Side-chain replacements in a nanobody against an HS6-type ribosomal protein

The starting design is a nanobody that sets all three CDR loops against the helices, strands and loops of ribosomal protein HS6-type (S12/L30/L7a) from Thermoanaerobacteraceae. Every structure and outcome here is computed, and none is measured.

Target sequence: MRNDRFHSILGLAKKAGKLVSGSYSVEKYLKTRKVFLVVIAEDFSKRSSEKFIKLCEDKKVPYLVYSNKQDLGRAIGREIVGIIAITDEGFMKLLKEAAKGENYGGE

Starting nanobody: QLQLVESGGGLVQAGGSMRLSCAASGTIRLMLVGWHRQAPGKQRELVAKILVGLTDYDDSVKGRFTISRDNTKNTVYLQMNSLKVEDTAVYYCAAIDGFEGFKEYWGQGTQVTVSS

In silico complex, binder last:
Amino acid sequence: MRNDRFHSILGLAKKAGKLVSGSYSVEKYLKTRKVFLVVIAEDFSKRSSEKFIKLCEDKKVPYLVYSNKQDLGRAIGREIVGIIAITDEGFMKLLKEAAKGENYGGE
Amino acid sequence: QLQLVESGGGLVQAGGSMRLSCAASGTIRLMLVGWHRQAPGKQRELVAKILVGLTDYDDSVKGRFTISRDNTKNTVYLQMNSLKVEDTAVYYCAAIDGFEGFKEYWGQGTQVTVSS
């Protein structure tokens, strides 16, 4: 599994009660709560991805298209998860750092 | 800072094809990358955008233009087919970093001229 650090941080955020997952919950939180980062699986449906990207842009919420549904699900104790909202600034910063590190060759 | 350099523009006859390239000085894998164009006397308009594998197009170019990327070369392409005189413009590449408050990076542009 590439970038085990990113998925480990997701697991910690889940245990801390600092994320919600799934289309219904993420949409609700984007509209009604403070969301610090939305993570969208690379294999999430095109239609759903476009909907959530537009919503994030409209709300000025950072977003990341990263990982896949199986790995995101496993990281938070589910089978398949296409989308996650991070509700804590600290976890958002850790996830952002972990994703950038892999993109730049292990920074 | 991330630098974007467009290439591939020039003169082409109506009905012809052309491919534009946008080479980045660093990784753009996680960024939203778009092609914009500005015709003389007109406002700059978004033509096509890509984020990972998700693409979207302005209605005026759907079916004729294709955006794609090669992450190993940090390059985004715009394949333009069935070109019309109305496609004549300076084409700009732009990248937006969703982590950095939607910080924008712009290239200098490449001229595309479609003659009838």

Numbering runs sequentially along each chain. In CDR1, T27 rests on target Y104, R29 forms a salt bridge with target E42 and a hydrogen bond to N103, and L30 lies against target L64 and N103. In CDR2, L51 covers target I53, Y63 and V65, while V52 and L54 extend the contact to target E42, K46 and S49. In CDR3, F99 meets target L37, L64 and K96, E100 pairs with target K96 and K100, and F102 lies against target E57, K60, V61 and Y63.

1. What does D56N do in CDR2, where the aspartate has no steady contact with the target? The variant is predicted to bind better and becomes the working design. The asparagine only grazes target E50, so the gain may come from removing a negative charge near that glutamate.

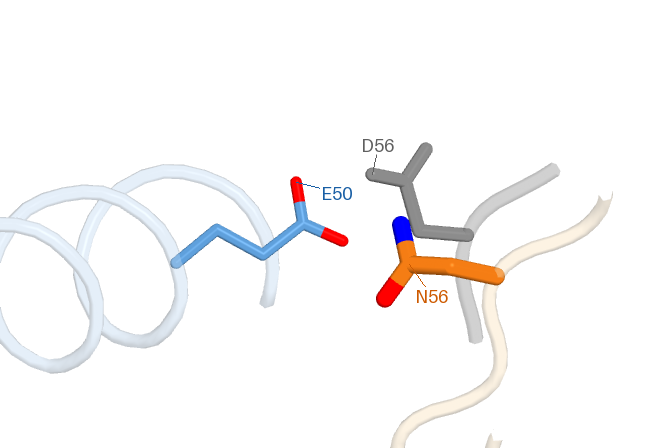
D56N near target E50, with the old side chain gray, the new one orange and the target's residues blue. Only one of the repeated predictions is pictured each time, with dashes for its possible hydrogen bonds; the description keeps to bonds found in a majority of the models.

2. CDR2's T55 brushes target K46 and E50, while F102 rests on target K60, V61 and Y63. How does T55W+F102G fare? Predicted binding is far worse, and no reliable pose emerges. Losing the aromatic ring could leave a gap, and tryptophan could crowd CDR2, but the two effects cannot be separated.

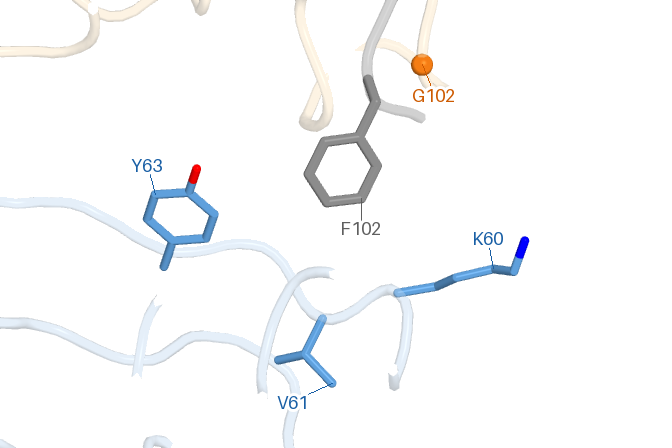
F102G with target K60, V61 and Y63.

3. What about F102M alone, which offers the same target patch a flexible hydrophobic chain? It is predicted to bind worse. Methionine keeps target Y63 but loses K60 and V61, suggesting that a broad ring spans this surface more fully.

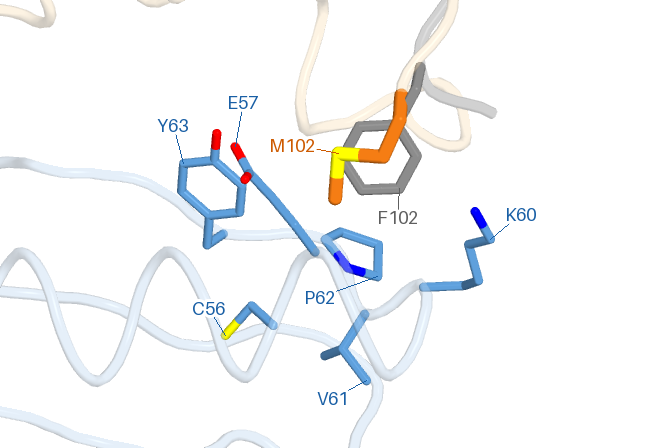
F102M with target E57, K60, V61 and Y63.

4. V52 in CDR2 sits against target E42 and V65. What follows from V52E? The variant is predicted to bind far worse and cannot be placed with confidence. A carboxylate here would probably be repelled by target E42 and poorly solvated beside V65.

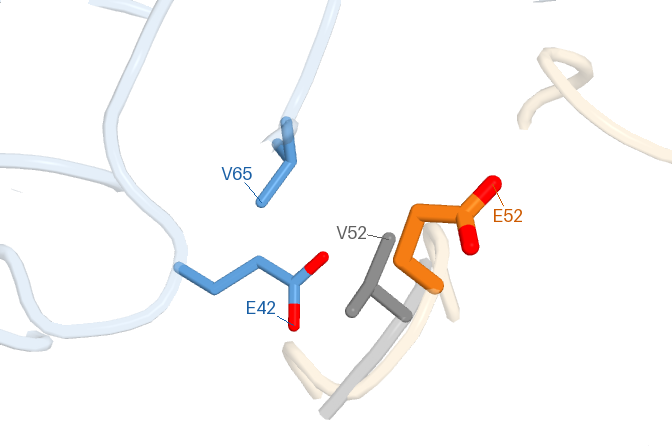
V52E with target E42 and V65.

5. In the working design, R29 skims target Y66, A99 and E102, and L30 contacts target L64 and A99. What does R29H+L30V do to CDR1? Binding is predicted to worsen. Histidine just reaches target E42, and valine keeps target L64 but loses A99, although binder L51 gains target I53. Shorter reach may be the cost, at either position or both.

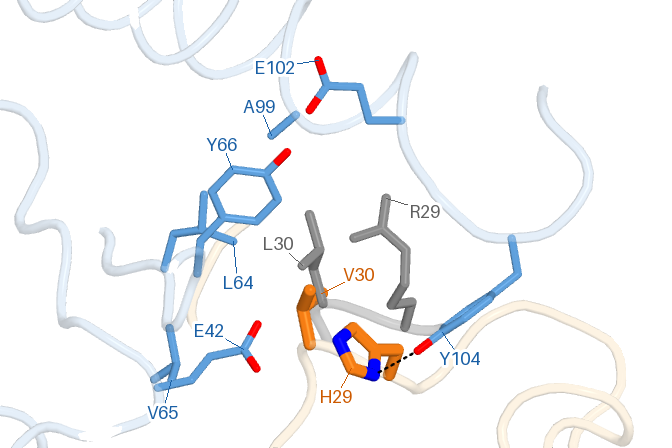
R29H+L30V with target E42, L64, Y66, A99 and E102.

6. F99 contacts target L37, L64 and K96, and F102 contacts target K60, V61 and Y63. How does CDR3 respond to F99E+F102Y? The pair is predicted to bind far worse, with no dependable pose. Putting a charge against two target leucines is a plausible cause, though tyrosine's added hydroxyl may contribute.

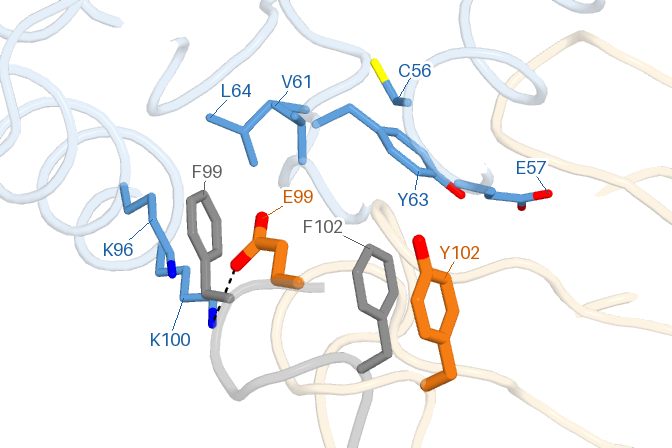
F99E+F102Y with target V61, Y63, L64 and K96.

7. What if F99L puts a smaller hydrophobic residue where the ring meets target L37, L64 and K96? This variant is predicted to bind far better and is carried forward. Leucine keeps target L64 and K96 while giving up L37, and binder L51 gains target I53. The smaller side chain may let the whole nanobody settle more comfortably.

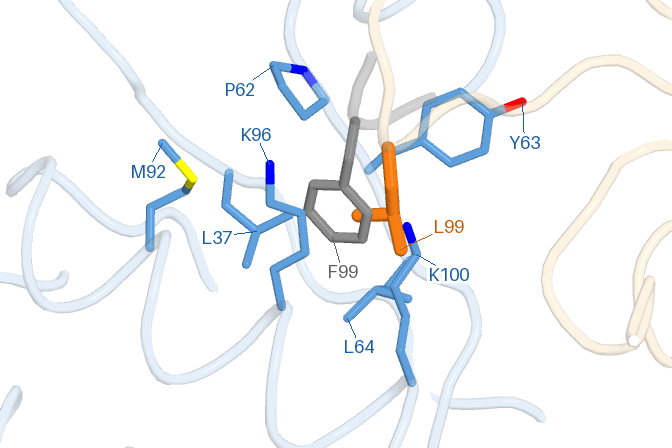
F99L with target L37, L64, K96 and K100.

8. CDR1's L30 now lies against target L64, A99 and K100. How does L30R compare? It is predicted to bind worse. Arginine retains target L64 and hydrogen-bonds to N103, but loses A99 and K100. The new bond probably cannot repay the lost packing and a positive charge near a lysine.

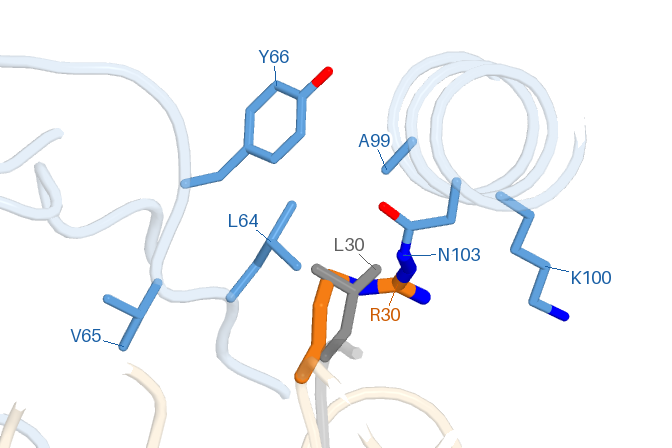
L30R with target L64, A99, K100 and N103.

9. T55 in CDR2 makes a backbone hydrogen bond to target K46, and E100 in CDR3 both leans on and forms salt bridges with target K96 and K100. What does T55E+E100W bring? Far worse binding is predicted. The bond to target K46 survives and binder L99 gains a backbone hydrogen bond to target K96, but tryptophan merely rests on that lysine. Lost charge pairing is a likely cost, although T55E may share the blame.

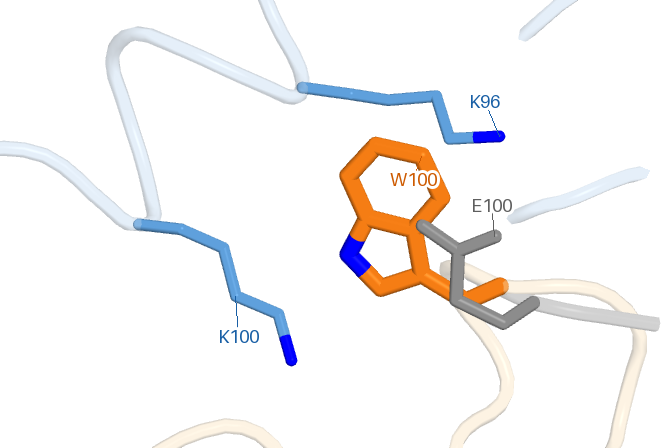
E100W with target K96 and K100.

10. What happens with E100S alone, a small polar replacement for the glutamate between those lysines? The variant is predicted to bind worse. Serine hardly reaches target K96 and K100, though binder L99 again gains its backbone bond. Since serine adds no bulk, the missing negative charge is the likelier cause.

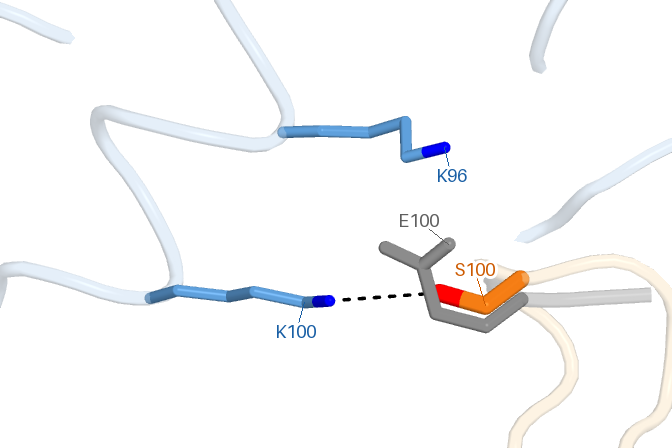
E100S with target K96 and K100.

11. CDR1's L32 lightly touches target E57, and CDR3's G98 grazes target P62 and Y63. What is the effect of L32E+G98P? The pair is predicted to bind better, and both replacements enter the working design. Proline settles against target Y63, while E32 sits near the like charge of target E57 and binder E100 loses its packing on target K96. Proline may stiffen the loop and add enough contact to offset these costs, but neither replacement is tested alone.

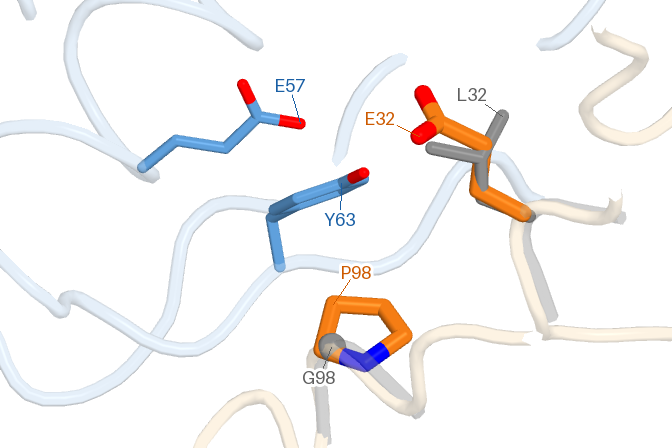
L32E+G98P with target E57 and Y63.

12. How does L30M fare where the CDR1 leucine meets target L64, A99 and K100? Predicted binding is about the same, so leucine stays. Methionine keeps those partners and adds target Y66, which suggests that leucine already supplies the useful hydrophobic contact.

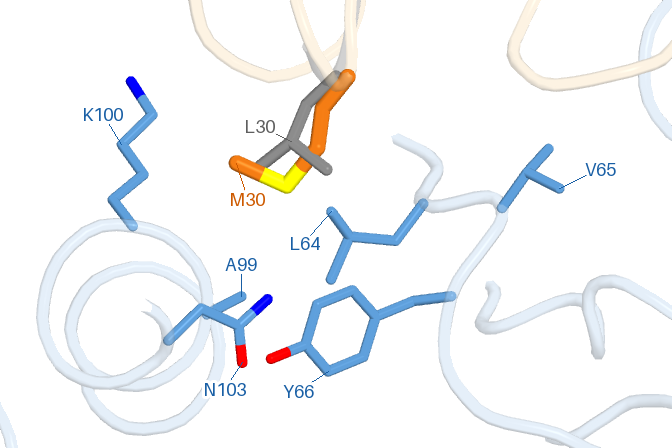
L30M with target L64, Y66, A99 and K100.

13. E32 in CDR1 lies close to the negatively charged target E57. What does E32Y change? Binding is predicted to be much the same, and glutamate remains. Tyrosine removes the like-charge pairing and contacts target I53, but binder L51 loses that same isoleucine, so gain and loss may cancel.

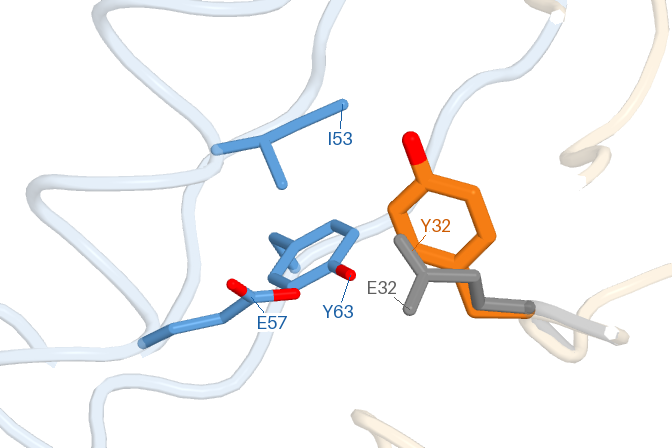
E32Y with target I53, E57 and Y63.

14. What if L30F sets a ring where leucine contacts target L64, A99 and K100? The variant is predicted to bind about as well and is not kept. Phenylalanine adds target Y66, while binder R29 loses its hydrogen bond to the backbone of target A99. The site seems to accept larger hydrophobic residues without rewarding them.

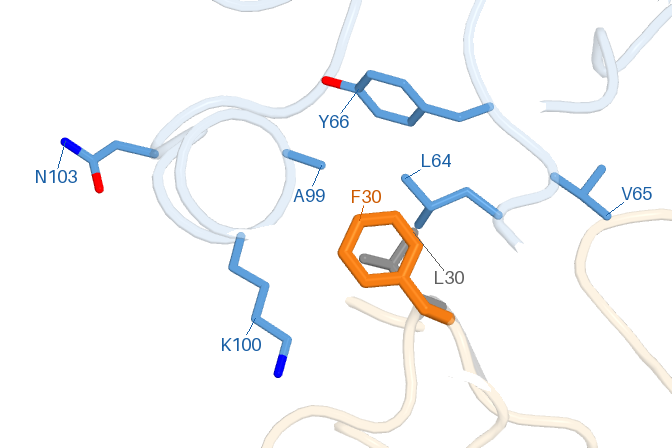
L30F with target L64, Y66, A99 and K100.

15. E100 in CDR3 still forms salt bridges with target K96 and K100. What comes of shortening it with E100D? Predicted binding is essentially unchanged, and glutamate stays. Aspartate makes no steady contact, while binder L99 gains the backbone bond to target K96. Serine gains that bond too yet fares worse, so a negative charge near the lysines may matter more than fixed salt bridges.

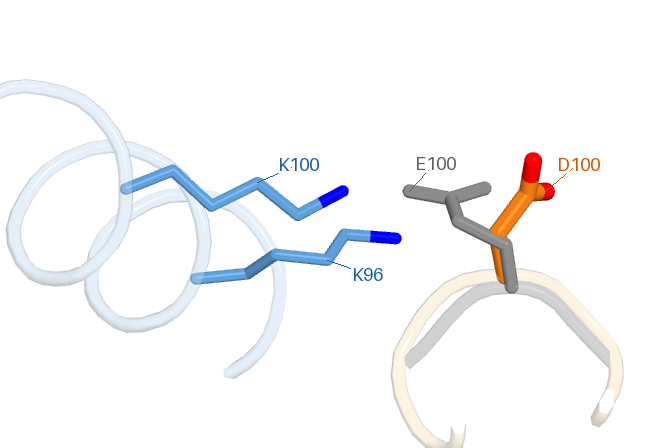
E100D with target K96 and K100.

16. CDR2's L54 lies along target K46 and S49 on a helix. How does the similarly sized L54N do? It is predicted to bind worse. Asparagine only brushes target S49, probably because an amide is a poor partner for the hydrocarbon stem of K46.

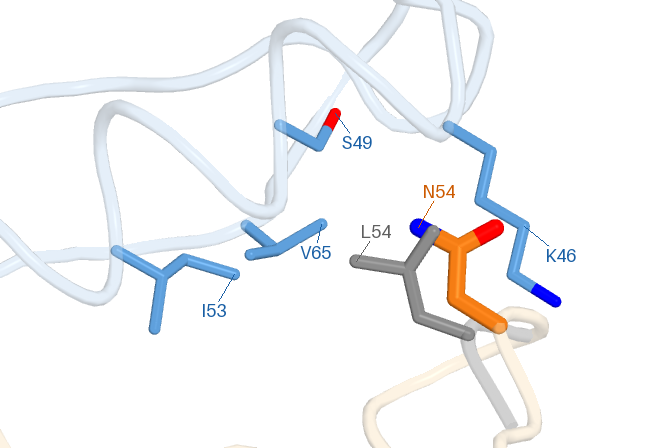
L54N with target K46, S49, I53 and V65.

17. L99 in CDR3 contacts target L64, K96 and K100. What does L99Y do? The prediction is for far worse binding. Tyrosine keeps these partners and adds a backbone hydrogen bond to target K96, but binder L30 loses target L64. As with phenylalanine here, a bulky ring may keep other loops from seating well.

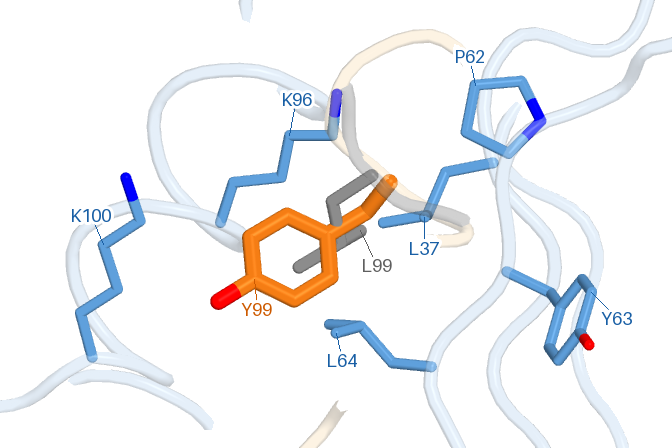
L99Y with target L37, L64, K96 and K100.

18. L54 rests on target K46 and S49, and F102 on target E57, K60, V61 and Y63. What results from L54F+F102N? The pair is predicted to bind far worse. The new CDR2 ring adds target V65, but the CDR3 asparagine only skims target E57 and Y63. Losing the ring at 102 is a likely cause, in line with F102M, though the effect of L54F alone is unknown.

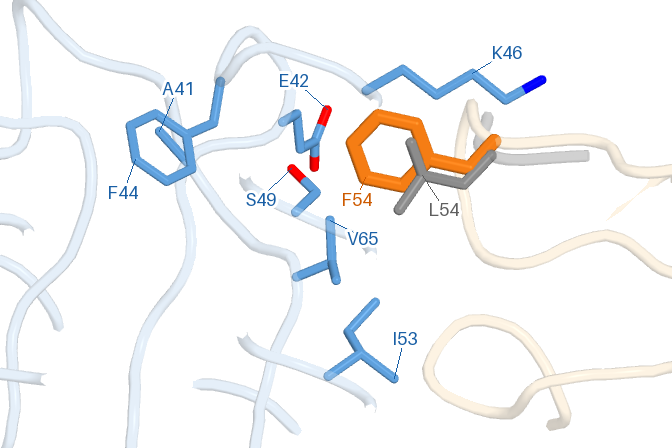
L54F with target K46, S49 and V65.

The best design overall is variant 11, which carries L32E+D56N+G98P+F99L. It has a confidently modelled interface and is predicted to bind far better than the start.

Final nanobody: QLQLVESGGGLVQAGGSMRLSCAASGTIRLMEVGWHRQAPGKQRELVAKILVGLTNYDDSVKGRFTISRDNTKNTVYLQMNSLKVEDTAVYYCAAIDPLEGFKEYWGQGTQVTVSS

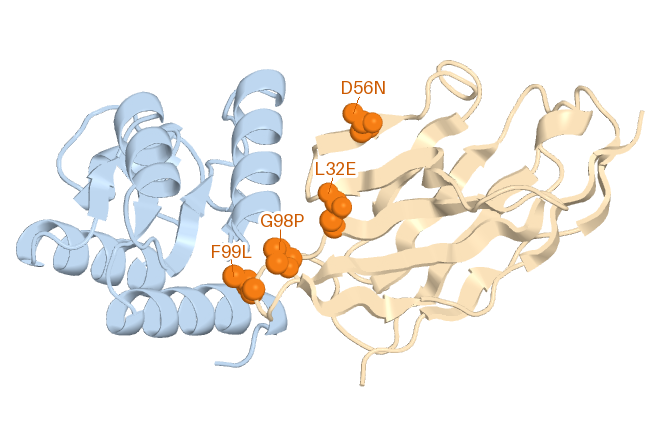
The final complex, with the target pale blue, the binder pale orange and the side chains that differ from the start as orange spheres.

The predictions favor hydrophobic cover over the target strand at Y63, L64 and V65 and over its neighboring helices, with size matched to each site. On the binder, that means leucine rather than an aromatic ring at 99, phenylalanine at 102, and nonpolar residues such as L51, V52 and L54 in CDR2. Position 30 accepts leucine, methionine or phenylalanine. Around this core, they favor an acidic residue at 100 facing target K96 and K100, and neutral asparagine over aspartate at 56 near target E50. Binder P98 is favored together with E32, and tyrosine serves about equally at 32.

They disfavor arginine at 30, glutamate at 52, asparagine at 54, and the loss of either the ring at 102 or the charge at 100. An added contact is no guarantee of better predicted binding, especially when another loop loses its hold in exchange.